Designing a nanobody against a DUF3224 domain-containing protein

We start with a nanobody whose three binding loops, the CDRs, lie against a face built mostly of strands. The target is a DUF3224 domain-containing protein from Gammaproteobacteria.

Target sequence: MKASGTFDINLDPQNDAFAPVGRIIIDKTYLGDLSGSGIGQMISKRTPDGHAAYAAIEEFNGELNGKSGGFTLLHQGLMSADSQQLHIQIIEGSGHGDLVGISGTLDIIQSEQSHSYQLHFELSED

Starting nanobody: QVQLQQSGGGLVQAGGSLRLSCAASGRAFRTDNMGWFRQAPGKEREFVGGISRLIRVTTYADSVRGRFTISRDDAKATVYLQMNSLKPEDTAVYYCATGQDDLRMYTVEGYDIWGQGTQVTVSS

In silico complex, binder last:
């Protein structure tokens, strides 16, 4: 199954005195087939040679095609001058409400007008 | 050494549109955060909007959200700021910048390399 739409995002950098990597609060508003909020935490690191990575945990709460509930997303991003990889997946077992048993992956498409997403998902039988 | 060359700008009536360009070189364009800032006379330089390739997001200051759009052309190593529905309070020198500090993407301190600035004047 596929769900699509757009999102708005705010990033709120944090000051962690003893942490070796930076932490940012992610605050998304999902529009379209997902409708609701995504609140997460991201950590990231850049190397002097121009490689970078981020990891995040994001909690979605709202509706998917009118089904009310939520789930947790795990983000893994890797970047260099010549490549960019982003894997975002639903943590299996994290679905709640009408979304119990959800699994899948999320793609982010950065365009000139907006951020688009495509969620590829399955709902296990109840 | 990375350099940013800005173009665009000028005089426009309120409600009009302008597109600013920022041509970057090399590794900075592919990996760095790219930001747009502006400075009105007598004021501090303020964040307008920015783009992150690492997390694939574009962010905007509240004062311009819905009116301004950031885009990029990888073939030309260029970032654009499309400014629509311009208001007299948008009058400022506009700067593009690049940086690698993901914790300071909204502030001047997060950016190391700056373009020369482009004047935008919006008449009432």
């Amino acid at each position: 199954m596929k769900a699509s739409g757009t999102f708005d995002i705010n990033l709120d950098p944090q000051n962690d005195a003893f942490a070796p990597v930076g932490r940012i609060i992610i605050d998304k508003t999902y529009l379209g087939d997902l409708s609701g909020s995504g609140i997460g935490q991201m950590i990231s690191k850049r190397t002097p040679d121009g490689h970078a990575a981020y990891a995040a945990i994001e909690e979605f709460n709202g509706e998917l095609n009118g089904k009310s509930g939520g789930f947790t997303l795990l983000h893994q991003g890797l970047m260099s001058a010549d490549s960019q990889q982003l894997h975002i997946q639903i943590i299996e077992g994290s679905g709640h409400g009408d979304l119990v048993g959800i699994s899948g992956t999320l793609d982010i498409i950065q365009s000139e007008q907006s951020h688009s997403y495509q969620l590829h998902f399955e709902l296990s039988e109840d | 050494q990375v350099q940013l060359q800005q173009s665009g700008g000028g005089l426009v009536q309120a409600g009009g549109s302008l597109r600013l360009s920022c041509a970057a070189s090399g590794r900075a364009f592919r990996t760095d955060n790219m930001g747009w800032f502006r400075q009105a006379p007598g004021k501090e330089r303020e964040f307008v909007g920015g783009i992150s390739r690492l997390i694939r997001v574009t962010t905007y200051a509240d004062s311009v959200r819905g009116r301004f759009t950031i885009s990029r052309d990888d073939a030309k190593a260029t970032v654009y700021l499309q400014m629509n529905s311009l208001k007299p309070e948008d009058t400022a020198v506009y700067y593009c910048a690049t940086g690698q500090d993901d914790l300071r993407m909204y502030t001047v301190e997060g950016y190391d390399i700056w373009g020369q600035g482009t004047q935008v004047t919006v008449s009432s």

Numbering runs sequentially along each chain, without an antibody scheme. CDR1 reaches the target's Asp49 and Ala81, CDR2 lies over Tyr54 and Met79, and CDR3 meets Leu11, Pro13 and Arg46. Every structure and every effect on binding here is computed, and none is measured. Each round changes the template, our best design so far.

Round 1. We begin in CDR3 with D102S and Y106G. Asp102 forms a salt bridge with the target's Arg46, while Tyr106 rests on its Leu11 and hydrogen-bonds to that backbone. Here the pair sharply lowers predicted binding. No reliable pose emerges, perhaps because a charge pair and a large packing surface vanish together.

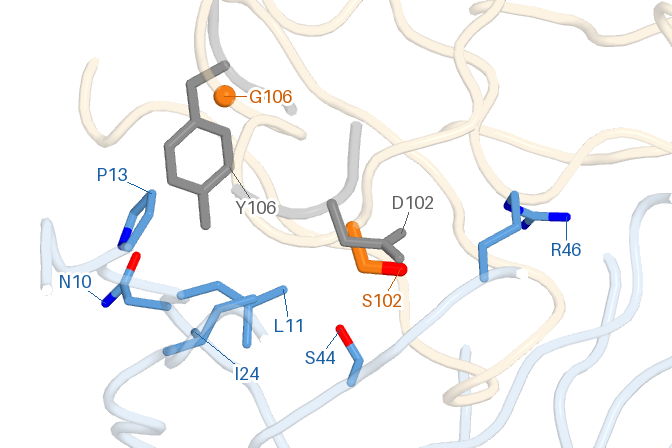
D102S and Y106G near target Leu11 and Arg46, with old side chains gray, new ones orange and target residues blue. Here and below, any dashes link polar atoms that lie close in one sampled model; a bond that most other predictions lack is treated as absent in the text.

Round 2. Two changes are made to the binder: R27S and T58V. Arg27 hydrogen-bonds to the backbone of target Asp49, and Thr58 to target Gln110 and, through its backbone, His115. The predicted outcome is essentially no change, so we keep the template. Ser27 has no lasting contact, while Val58 leans on Gln110 and retains the backbone bond. Both lost hydrogen bonds look dispensable.

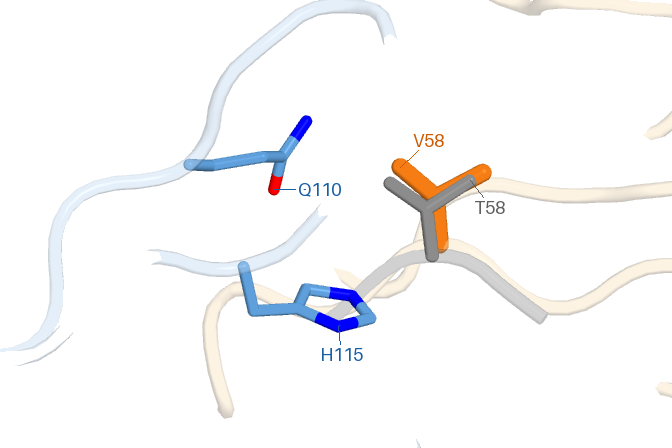
T58V beside target Gln110 and His115.

Round 3. Next come R56L and D102S. Arg56 lies against target Gln84 and Leu86, and Asp102 pairs with Arg46. Our model suggests that these changes hinder recognition of the target. Leu56 adds contacts with Ile108 and Gln110, but Ser102 only grazes Ile24. The binder's Asp32 takes up a bridge to Arg46, apparently without making up for the losses.

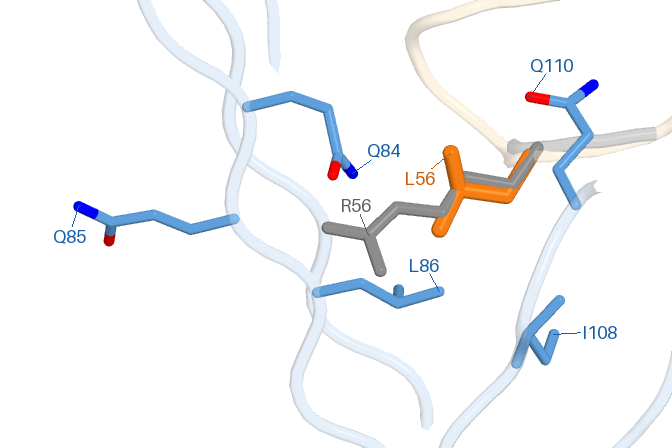
R56L among target Gln84, Leu86, Ile108 and Gln110.

Round 4. Now we try L54R and Q100R. Leu54 sits on target Ala52, Ala53, Tyr54 and Met79, and the backbone of Gln100 bonds to Arg46. Following these changes, predicted binding is greatly reduced, with no dependable pose. A charge probably suits that hydrophobic patch poorly, and either new arginine could repel Arg46.

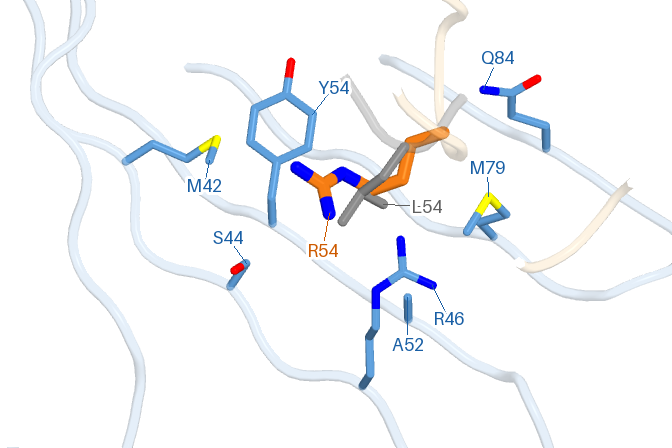
L54R near target Ala52, Tyr54 and Met79, with the variant laid onto the earlier design's pose.

Round 5. We turn to N33D and S52F. Asn33 only brushes the target's Arg46, and Ser52 its Gln110. My expectation from the model is that the pair strengthens binding, and it becomes the template. Asp33 forms a salt bridge with Arg46, while Phe52 still hardly reaches Gln110. The added charge pair is the likelier explanation, though neither change is tried alone.

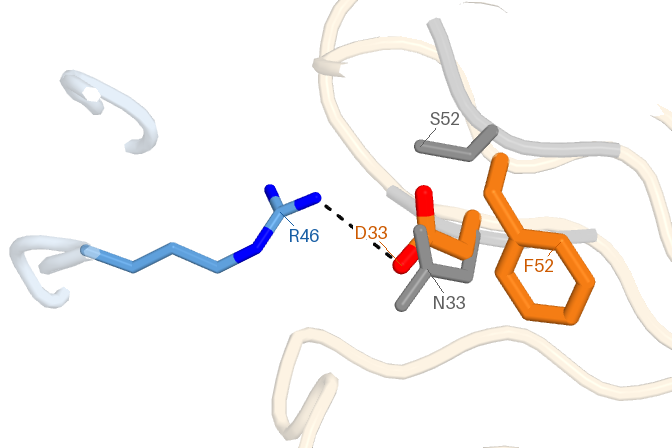
N33D and S52F, shown with target Arg46.

Round 6. The changes are R53L and D102N. Arg53 bonds through its backbone to target Gln84, and Asp102 still bridges to Arg46. Here they keep predicted binding about steady, and the template stands. Both new residues make only glancing contact. With Asp33 now available to Arg46, the binder may no longer need a charge at 102.

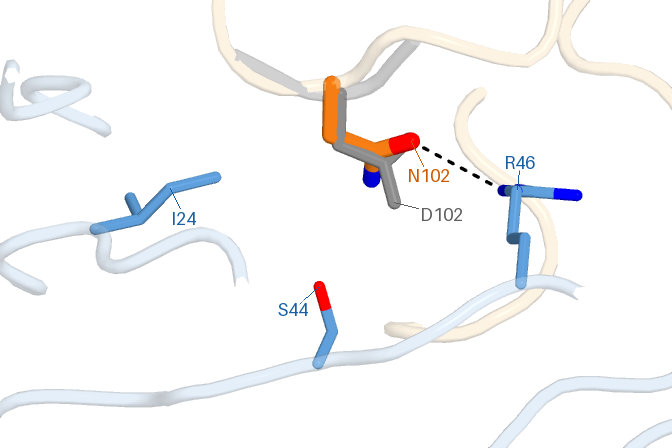
D102N near target Ile24, Ser44 and Arg46.

Round 7. We make Q100K and M105F in CDR3. Gln100 lies against target Arg46 and bonds to it through the backbone, while Met105 touches Leu11 and Pro13. The predicted outcome is an improvement, and we carry both forward. Lys100 keeps the backbone bond, Phe105 sits on Leu11, and the binder's Phe52 now reaches Leu11 and Ile24. Two aromatic rings may cover this hydrophobic surface better.

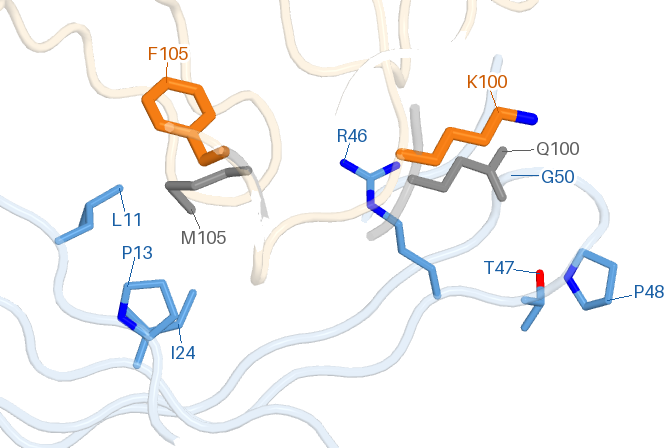
Q100K and M105F with target Leu11, Pro13, Ile24 and Arg46.

Round 8. Consider L103N and R104G. Leu103 covers target Pro13, Gly22 and Ile24, whereas Arg104 has no persistent contact. Our model suggests that the pair severely hinders recognition. Asn103 bonds to the backbone of Gly22 but leaves Pro13 and Ile24, and the binder's Phe52 loses Ile24 too. Reduced packing and a loop loosened by glycine could both contribute.

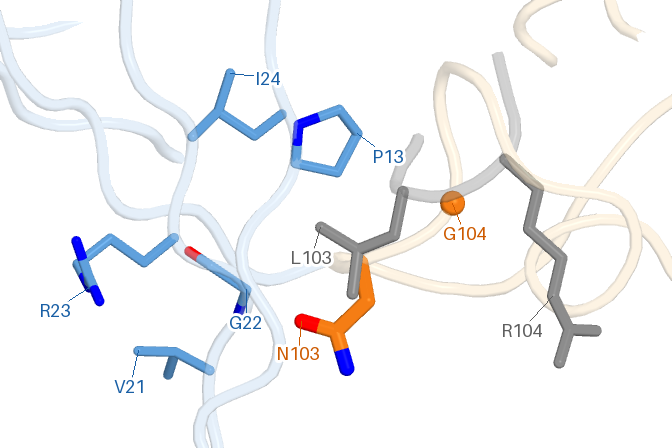
L103N and R104G near target Pro13, Gly22 and Ile24.

Round 9. We try R27K and D102W. Arg27 by now has no stable contact, and Asp102 both touches and bridges to target Arg46. Following these changes, predicted binding is reduced. Lys27 also stays free, while Trp102 spreads over Ile24, Met42 and Ser44, hydrogen-bonding to the last. The binder's Phe52 loses Ile24, so the bulky ring may compete with existing packing.

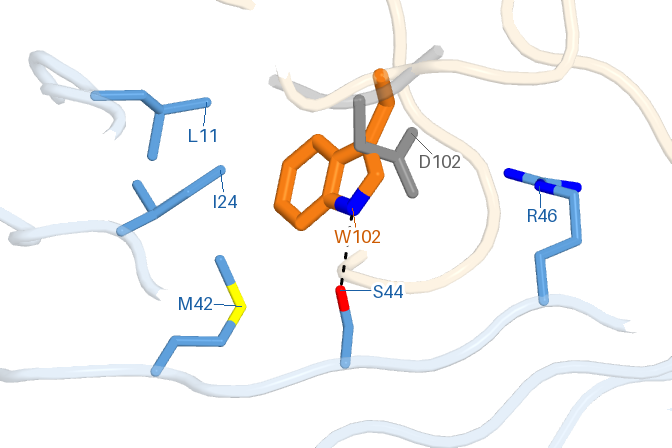
D102W among target Ile24, Met42, Ser44 and Arg46.

Round 10. In CDR2 we make L54N and V57K. Leu54 occupies its patch around target Tyr54 and Met79, and Val57 rests on Phe7 and Ile9. I expect from the model that this greatly weakens binding. No trustworthy pose appears, plausibly because two hydrophobic contacts are handed to side chains that prefer water.

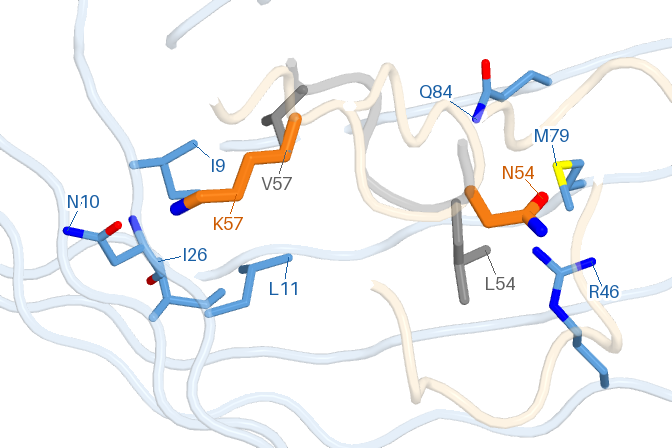
L54N and V57K near target Ile9 and Met79, with the variant laid onto the earlier design's pose.

Round 11. Now come F52I and L54H. Phe52 covers target Leu11 and Ile24, and Leu54 holds the same patch as before. Here the pair sharply lowers predicted binding. Ile52 scarcely reaches Leu11, and His54 leaves the patch to hydrogen-bond with Ser44 and Arg46. Those polar contacts seem a poor exchange for the lost packing.

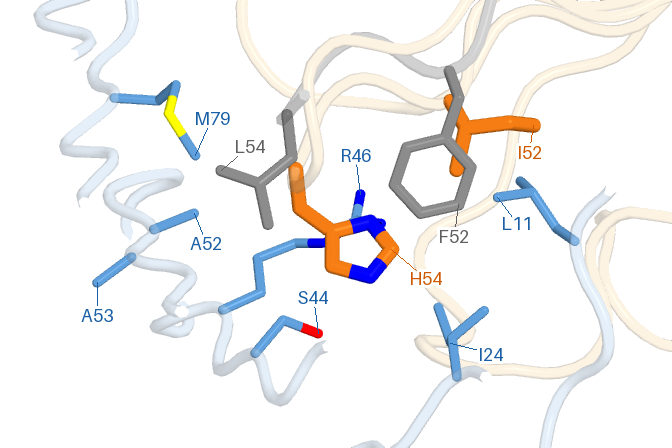
F52I and L54H with target Leu11, Ser44, Arg46 and Met79.

Round 12. The binder receives L103N and Y106V. Leu103 lies on target Pro13, Gly22 and Ile24, while Tyr106 touches Leu11 and bonds to its backbone. The predicted outcome is an improvement, giving us a new template. The pose shifts: Val106 sits on Leu11 and Pro13, Asn103 just brushes Ser44, and the binder's Phe29 reaches Asp49 and Gly50. A compact hydrophobic residue at 106 may allow this reseating. L103N also appeared in round 8, so its companion evidently matters.

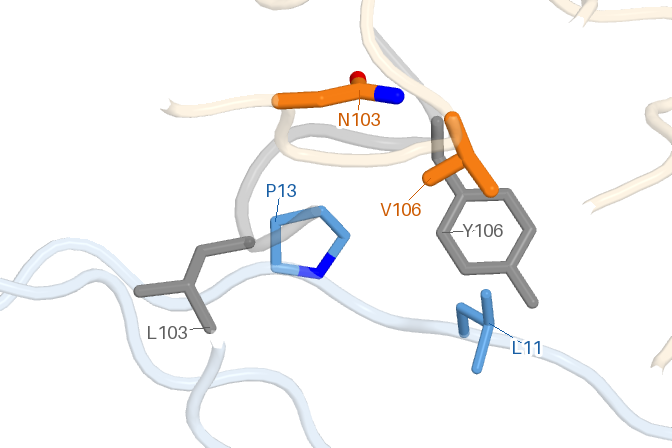
L103N and Y106V near target Leu11 and Pro13, with the old binder laid onto the new pose.

Round 13. Next are R53F and R56Y. Arg53 touches target Met79 and bonds through its backbone to Gln84. Arg56 lies along Gln84, Leu86 and Ile108, hydrogen-bonding to Gln84 and the Ile108 backbone. Our model suggests that the pair strongly hinders recognition. Phe53 loses Met79, and Tyr56 keeps the packing but neither hydrogen bond. Arginine's combination of reach and polar tip may be what position 56 needs.

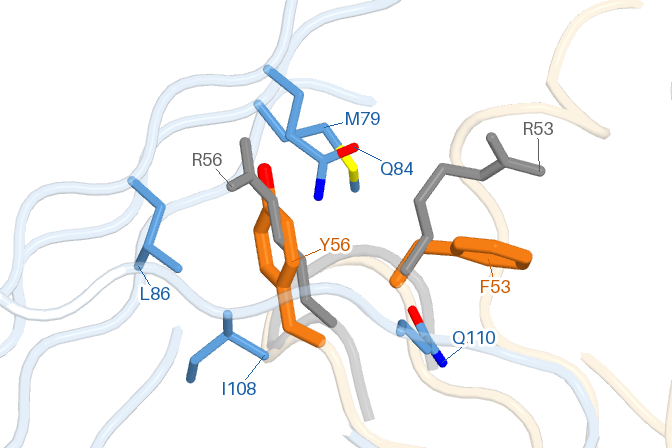
R53F and R56Y near target Met79, Gln84, Leu86 and Ile108.

Round 14. We make F29Y and R53G. Phe29 rests on target Asp49 and Gly50, and Arg53 contacts Met79 and Gln84. Following these changes, predicted binding is greatly reduced. The pose moves, and although Tyr29 keeps the same partners, Gly53 only skims Arg46. The binder's Leu54 also loses its bond to Gln84, so glycine may unsettle CDR2.

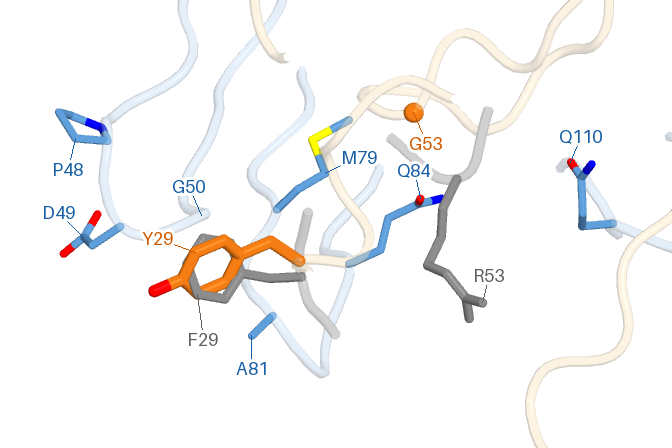
F29Y and R53G with target Asp49, Gly50, Met79 and Gln84.

Round 15. The changes are D32Y and R104S. Asp32 touches target Met79, while Arg104 now lies on Gly22 and bonds to the backbones of Gln14 and Arg23. My expectation from the model is that binding stays about the same, so the template remains. Tyr32 finds no lasting partner, and Ser104 settles on Pro13. The old contacts appear replaceable.

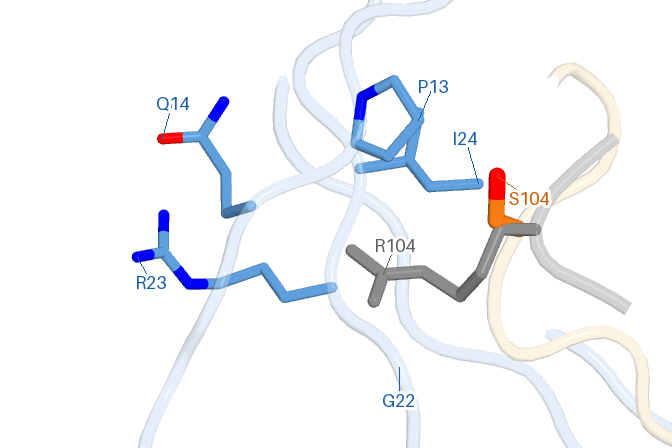
R104S near target Pro13, Gln14, Gly22 and Arg23.

Round 16. We try F52G and N103A. Phe52 lies on target Leu11, and Asn103 barely meets Ser44. Here the pair sharply lowers predicted binding. Ala103 gains contacts with Gly22, Arg23 and Ser44, but Gly52 leaves Leu11, and the binder's Phe29 loses its contacts. Removing the ring is a plausible cause, though it is not isolated.

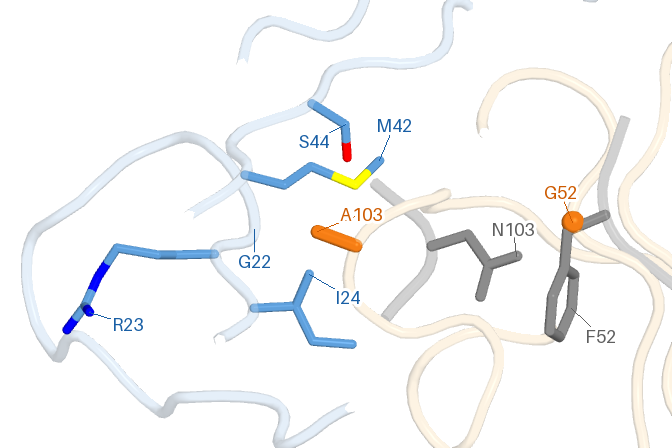
F52G and N103A near target Gly22, Arg23 and Ser44, with the old binder laid onto the new pose.

The best design overall comes from round 12 and carries N33D, S52F, Q100K, L103N, M105F and Y106V. It is predicted to bind far better than the start, with a confidently modelled interface.

Final nanobody: QVQLQQSGGGLVQAGGSLRLSCAASGRAFRTDDMGWFRQAPGKEREFVGGIFRLIRVTTYADSVRGRFTISRDDAKATVYLQMNSLKPEDTAVYYCATGKDDNRFVTVEGYDIWGQGTQVTVSS

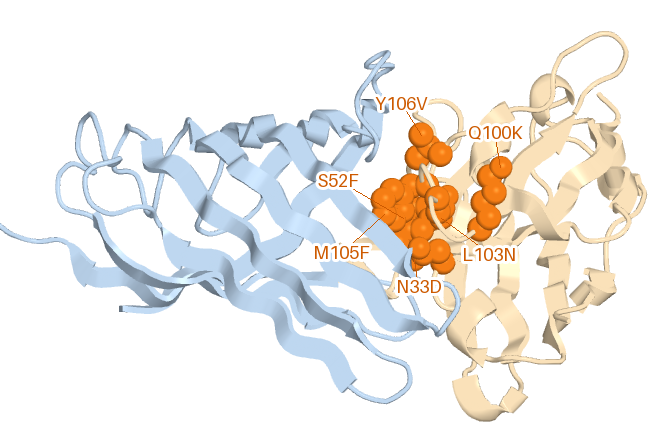
The final complex, with the target pale blue, the binder pale orange and side chains that differ from the start as orange spheres.

So what does this target want? The changes came in pairs, so single positions remain inferences, but the predictions favor hydrophobic cover in three places. The binder's Leu54 fills the patch at target Ala52, Tyr54 and Met79, and its Val57 covers Phe7 and Ile9. Its Phe52, Phe105 and compact Val106 gather around target Leu11.

The predictions also favor an acidic partner for target Arg46, supplied by Asp33, and an arginine at binder position 56 to hydrogen-bond with target Gln84 and Ile108. Binder positions 27, 32, 58 and 104 look more tolerant. The predictions argue against polar or charged replacements at 54 and 57, shrinking Phe52, tryptophan at 102, and new glycines in these loops, since every pair that introduced one fared far worse.